The target was a bacterial ATP-dependent Clp protease, possibly a single domain of it: MVVLAQEEARTLNHNYIGTEHILLGLVHEGEGVAAKALESLGVSPEGVRRQVEEIIGRGDQDSPSGNIPFTPRGKKVLELSLREALQLGHNYIGTEHILLGLIREAEGVAAQVLVKLDADLDRVRREVNRLISDSGEGPEPAEAGARPQAATATTLTSSGPTSPRAPASPSSTR

We started from this 67-residue minibinder: SDDDIFDKVPLEENKKILFDFVELNRRYFLERSGDPEAAEEYAELLREVARDILERIKKRKERKKQQ

Modelled complex:
């Protein structure tokens, strides 16, 4: 994602990475938790990109060939993202943490866009939390839960119906 | 604001937490991307963020204790 934010700044001929570029990177990535949370709230990648580009336009000068520096607000977003990850006990900063950081930062272009698209903090946090706890995936109570140790009943599997499907659709397996 | 997570522990422990977290994120990024140079660039960015956090925490704690 950070690499994509820099790419977005280069594409717009900016010599800085602001909150808007971070947001564009999130939607460009497309497969992360943040993009999925925004999609489930009705916020399309194209809508985000259009709103951002309408506000900031393109720069008149080439971006630096090396690393493009983050603005103070961009760094604040990264700090808030790090805080979100640490508060959740996660060992990584994912797109979900960065999205929450964007909304908590609240003053930059990204926050303005998200508010305009009705992605407020409570709605986004709830959706992110739902997606994160999807390690258990889905409301399918088919988590057989039979044995919390690794060998769930499902390894037994697949005999007949038990895979009755019931446990079924293990699809999720996590 | 949300200085509670870092204000609850000593500064040296915050330093360890932050830089250990940066290294974990470097490894996580490397695992996903397969790109060592991009992973190091990301780690360097996170180190910059961590240093800024630590500096603000250090000054805040020193000011409170010395006043």
């Amino acid at each position: 994602m950070v690499v994509l934010a820099q790419e977005e700044a280069r594409t717009l001929n900016h010599n800085y990475i602001g909150t808007e570029h971070i947001l564009l990177g999130l939607v460009h990535e497309g497969e992360g938790v943040a993009a999925k949370a925004l999609e489930s709230l009705g916020v399309s990648p194209e809508g985000v990109r259009r709103q951002v580009e309408e506000i900031i336009g393109r720069g008149d000068q080439d971006s630096p060939s090396g690393n493009i520096p983050f603005t103070p607000r961009g760094k604040k977003v990264l700090e808030l993202s790090l805080r979100e990850a640490l508060q959740l006990g996660h060992n990584y900063i994912g797109t979900e943490h960065i999205l929450l950081g964007l909304i908590r930062e609240a003053e930059g272009v990204a926050a303005q866009v998200l508010v305009k698209l009705d992605a407020d903090l409570d709605r986004v946090r709830r959706e992110v939390n739902r997606l994160i706890s999807d390690s258990g995936e889905g409301p399918e109570p088919a988590e057989a839960g039979a044995r919390p140790q690794a060998a769930t009943a499902t390894t037994l599997t697949s005999s007949g119906p038990t895979s009755p499907r019931a446990p079924a659709s293990p699809s999720s397996t996590r | 604001s949300d200085d509670d997570i870092f204000d609850k522990v000593p500064l040296e422990e915050n330093k360890k937490i932050l830089f250990d977290f940066v290294e974990l994120n470097r490894r996580y990024f490397l695992e996903r991307s397969g790109d060592p140079e991009a992973a190091e660039e990301y780690a360097e960015l996170l180190r910059e963020v961590a240093r800024d956090i630590l500096e603000r925490i250090k000054k805040r704690k020193e000011r409170k204790k010395q006043q």

Let's begin with the site. One target helix offered a hydrophobic strip, L78, L82, A85 and L86, bordered by the charged K75, E79 and R83. Nearby target loops supplied V2, V3, F70, N91, Y92 and I93. Three binder helices met this surface.

Every structure and binding effect described here was predicted by computation, not measured. Each step mutated the best binder so far, which we'll call the baseline.

## Step 1: F21N/E41R

Binder F21 sat among target L82, A85, L86 and the N91–I93 loop, while binder E41 only grazed target N67. With F21N/E41R, the prediction came out about level. N21 kept target L82 and hydrogen-bonded to the N91 backbone, and R41 bonded to target Q6, N67 and the I68 backbone. These polar contacts may have offset the lost ring. The baseline stayed.

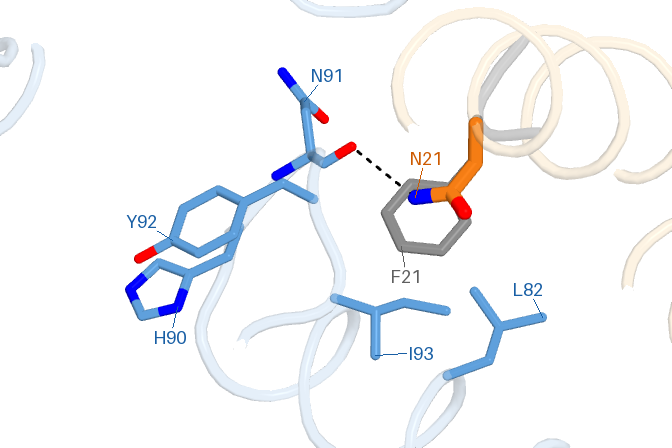
F21N beside target L82 and H90–I93, with the old side chain gray, the new one orange and target residues blue. These views use one predicted model apiece and draw its polar contacts as dashes; the text follows the consensus of the predictions, so the two can differ.

## Step 2: F29Y/V49K/D52E

On the binder, F29 touched target V3, V49 lay against target L78 and E79, and D52 had no lasting partner. The triple mutant scored far below the baseline and could not be placed reliably. Burying lysine beside a leucine was one plausible cause.

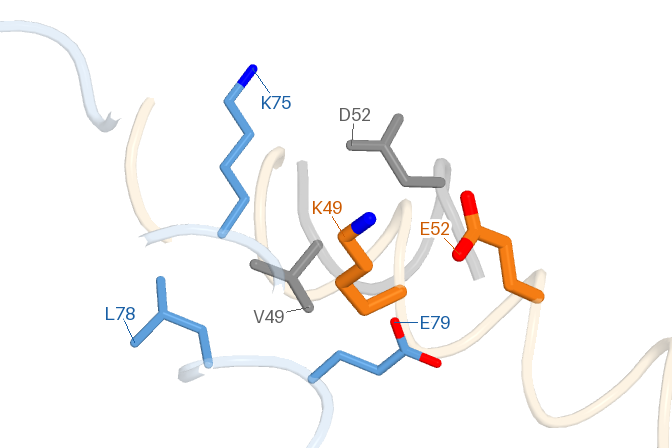
V49K and D52E with target K75, L78 and E79.

## Step 3: F6Y/L46K/R56E

Here binder F6 rested on target R83 and L86, binder L46 on target I93, and binder R56 formed a salt bridge with target E79. This variant fell far behind in the prediction. No dependable structure emerged, but a charge in a hydrophobic spot and an acid facing an acid were both suspects.

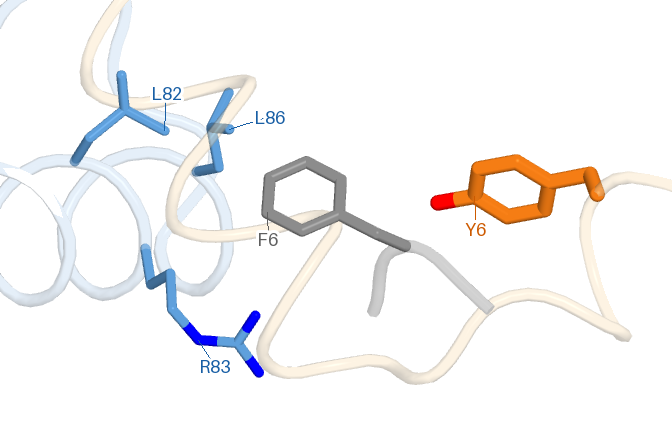
F6Y, overlaid on the earlier pose, with target L82, R83 and L86.

## Step 4: L18F/E48P

Binder L18 contacted target L82, and binder E48 paired with target K75. L18F/E48P roughly tied with the baseline and was not kept. The binder sat differently, with F18 reaching target L78, L82 and I93, and P48 holding no partner. Broader packing may have balanced the lost salt bridge and a proline within a helix.

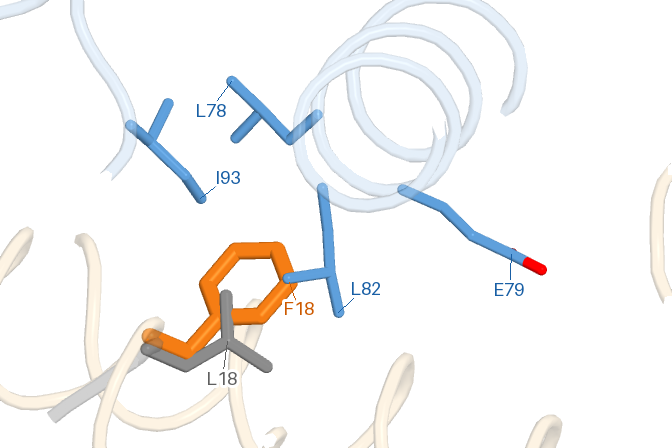
L18F with target L78, E79, L82 and I93.

## Step 5: L46V/I53K/R56L

These mutations replaced binder L46, which touched target I93, and binder I53 and R56, which both met target E79. The result scored far below the baseline, with no trustworthy pose. Reduced hydrophobic packing and the missing arginine could each have contributed.

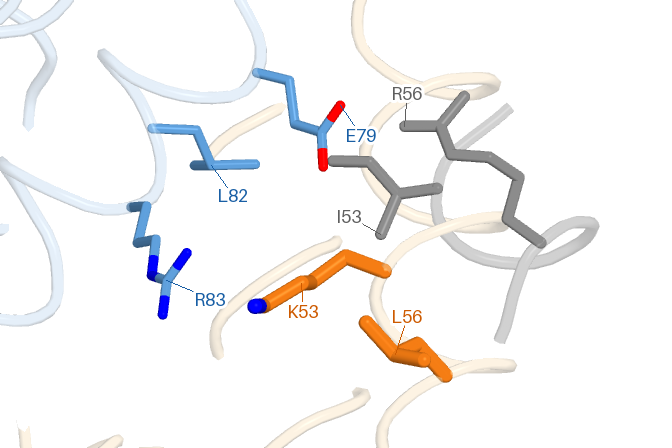
I53K and R56L with target E79, L82 and R83.

## Step 6: D4N/F29L/E48Y

Binder D4 and E48 made salt bridges to target R83 and K75, respectively, and binder F29 leaned on target V3. Changing all three put the design far behind in the prediction. Its placement was uncertain, so we can only suspect that removing both charge pairs at once was costly.

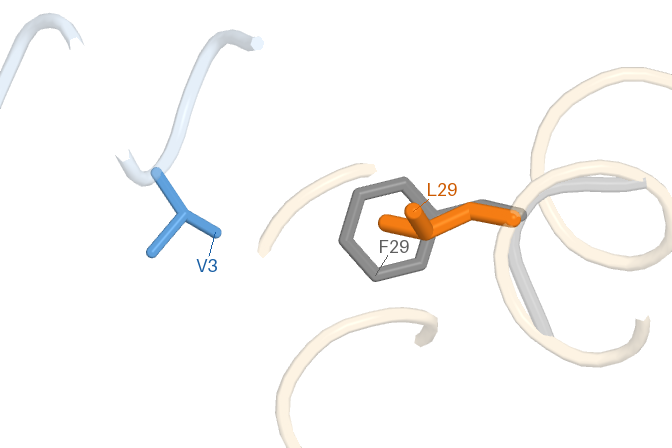
F29L, overlaid on the earlier pose, with target V3.

## Step 7: Y42L/R56N

Before this step, binder Y42 lay against target V2, and binder R56 paired with target E79. Y42L/R56N scored below the baseline. L42 hardly reached V2, N56 found no steady partner, and binder F29 lost target V3. Both shorter side chains probably left useful contacts out of reach.

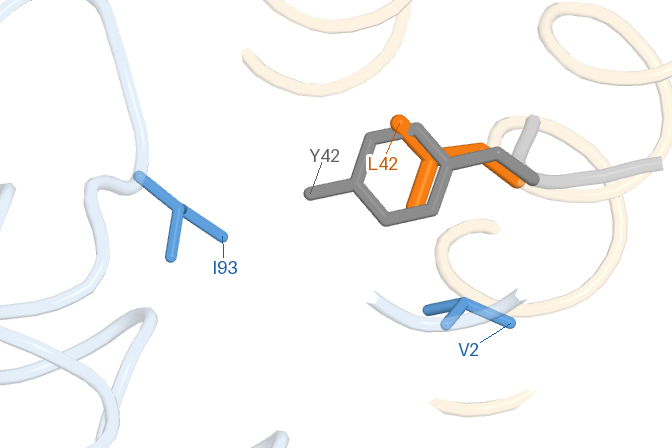
Y42L with target V2 and I93.

## Step 8: I17K

Now consider a single mutation at binder I17, which touched target L86. The prediction hardly moved, and the baseline stood. The binder shifted and K17 made no lasting contact, suggesting that this piece of packing was dispensable.

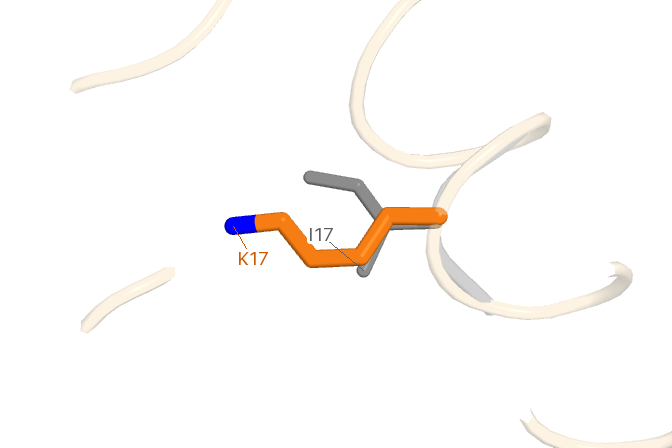
I17K, with no target residue near enough to draw.

## Step 9: V49I/I53M

In the binder's third helix, V49 met target L78 and E79, and I53 met target E79. V49I/I53M came out ahead in the prediction and became the baseline. I49 kept the same partners, while M53 extended to target L82 and R83 as well. Elsewhere, binder I5 lost target Q87, and binder R56 approached the like-charged target K76. Fuller packing along the target helix likely outweighed those costs, though neither mutation was tested alone.

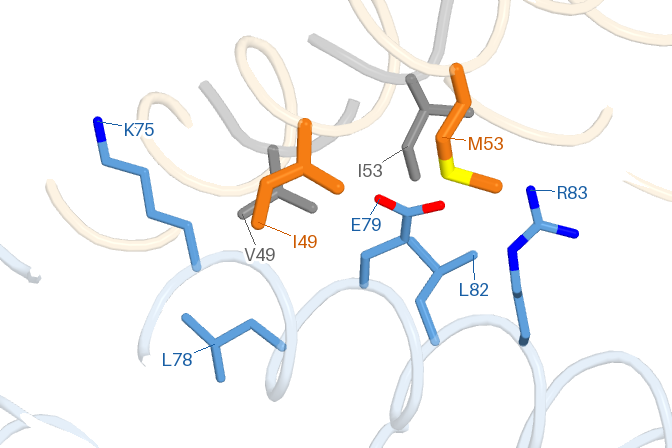
V49I and I53M with target K75, L78, E79, L82 and R83.

## Step 10: L24E

Binder L24 rested against target N91. L24E scored about even with the baseline and was set aside. The glutamate only brushed N91, so the leucine's contact seemed to matter little.

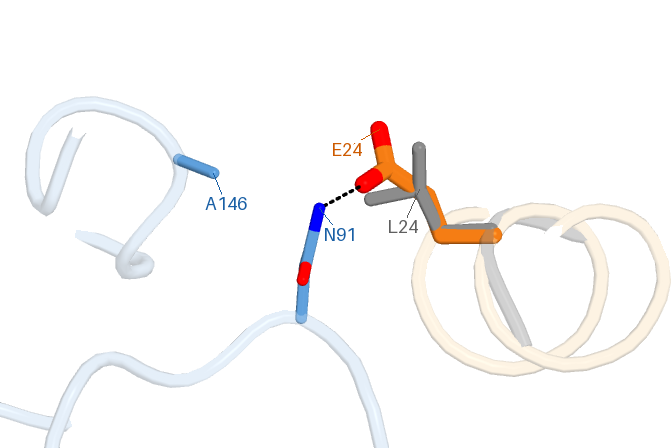
L24E with target N91 and A146.

## Step 11: Y28H

Binder Y28 lay against another aromatic residue, target Y92. Y28H scored above the baseline and was carried forward. Histidine kept that contact, while binder N25 and L46 lost their packing against target I93. Perhaps the smaller ring fitted more easily, but the contacts did not explain the gain.

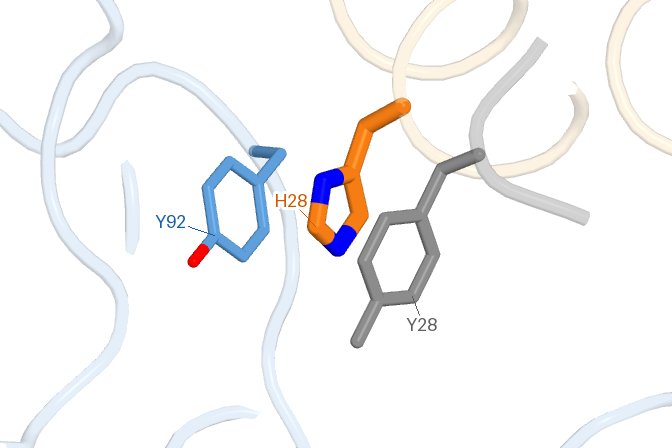
Y28H with target Y92.

## Step 12: F21V/L24R

Recall that binder F21 spanned target L82, A85, L86 and N91–I93, while binder L24 touched target N91. F21V/L24R landed far behind in the prediction. In a shifted pose, V21 lost target A85, L86 and Y92, and R24 still met N91. Binder I5, F6 and N25 gained packing, apparently too little to compensate. Losing the ring without step 1's added hydrogen bonds was a likely cause, although R24 may have shared the blame.

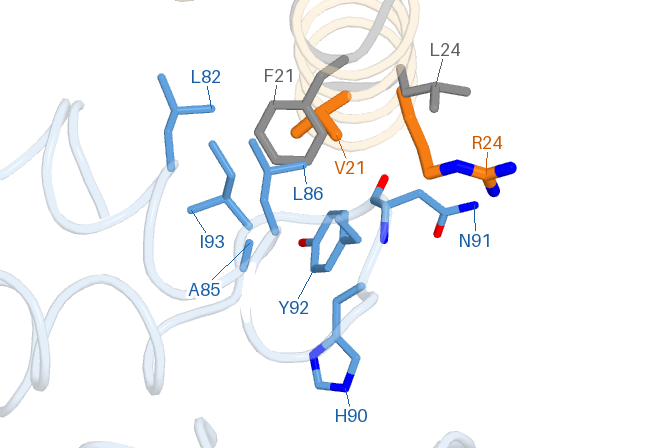
F21V and L24R with target L82, A85, L86 and H90–I93.

## Step 13: D2I/F29Y/R32E

Binder D2 had no regular partner, binder F29 touched target V3, and binder R32 formed a salt bridge with target E29. Together, the mutations came out ahead in the prediction, giving us a new baseline. The pose moved, and I2 settled against target R83 and L86. Y29 only skimmed target M1 and V3, and E32 held no contact. The new hydrophobic contact was a tempting explanation, but its effect was not isolated.

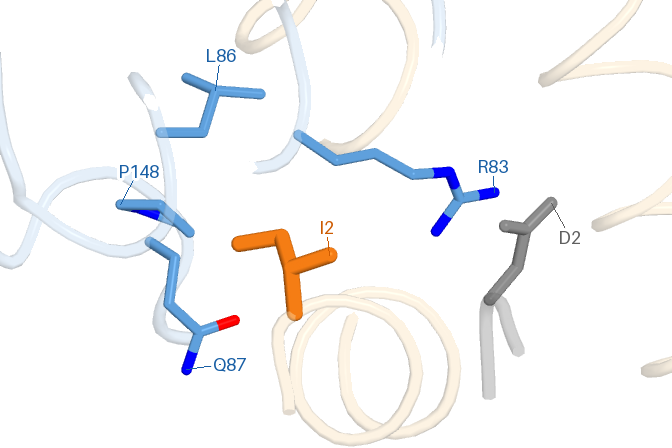
D2I with target R83, L86, Q87 and P148.

## Step 14: Y29L

Binder Y29 had only that light contact with target M1 and V3. Y29L left the prediction essentially unchanged, so tyrosine stayed. The binder shifted and L29 had no stable partner, suggesting that this position contributed little by then.

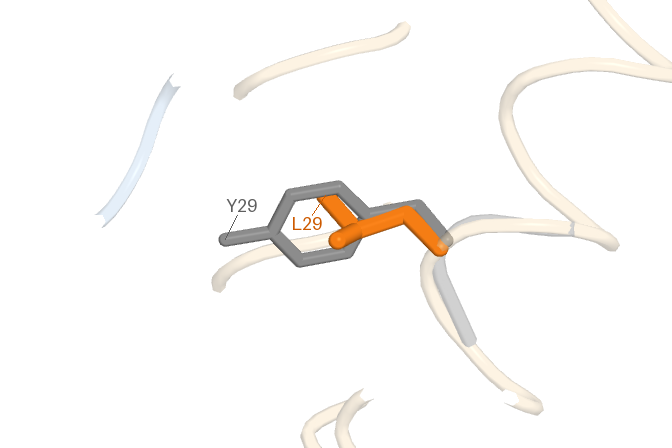
Y29L, with no target residue close enough to show.

## Step 15: H28L/R56N

Binder H28 touched target Y92, and binder R56 paired with target E79 while lying near the like-charged R83. H28L/R56N scored far below the baseline. In the shifted pose, L28 still met Y92 and binder E41 gained packing on target N67, but N56 lost its hold. The missing salt bridge was a likely cause, and losing the ring at 28 may have added to it.

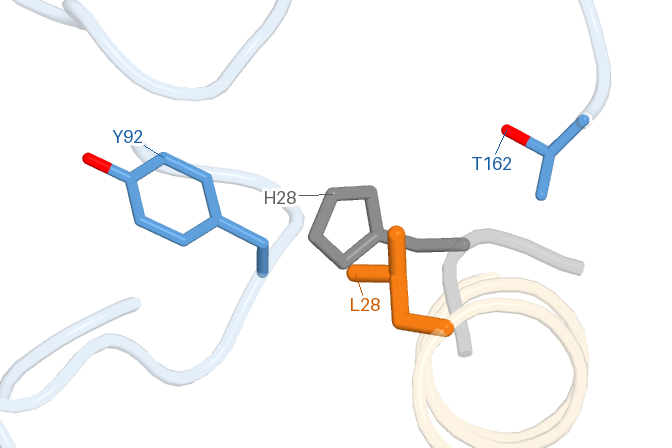
H28L with target Y92 and T162.

## The resulting design

The best design came from step 13, carried D2I/Y28H/F29Y/R32E/V49I/I53M, and scored far above the start, with a confidently predicted interface: SIDDIFDKVPLEENKKILFDFVELNRRHYLEESGDPEAAEEYAELLREIARDMLERIKKRKERKKQQ

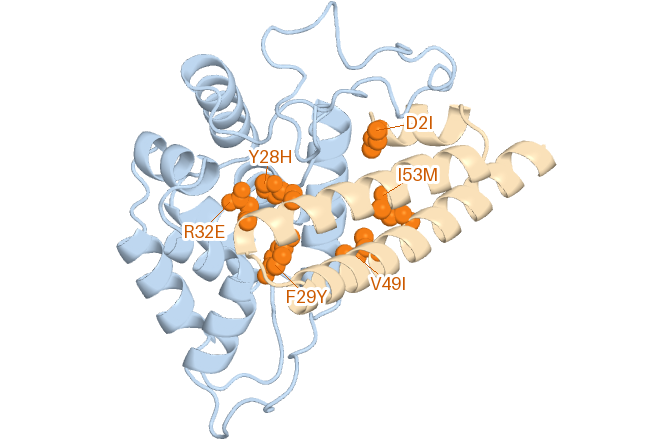
The whole final complex, with the target pale blue, the binder pale orange and side chains that differ from the start as orange spheres.

So what did this target want? The predictions favored hydrophobic side chains along its L78–L86 strip, supplied by binder I2, F21, L45, I49 and M53. Against the target's N91–I93 loop, the favored design placed the large ring of F21, a backbone hydrogen bond from N25, and histidine rather than tyrosine at 28. Complementary charges lined the edge, with binder D3, E48 and R56 facing target R83, K75 and E79, respectively. Binder positions 17, 24 and 29 each tolerated a single mutation.

The predictions argued against replacing binder R56: every variant without it fell behind, though always alongside other mutations. With the same caveat, they disfavored lysine at binder positions 46, 49 or 53, shrinking F21 to valine, and removing the acids facing target K75 and R83 together.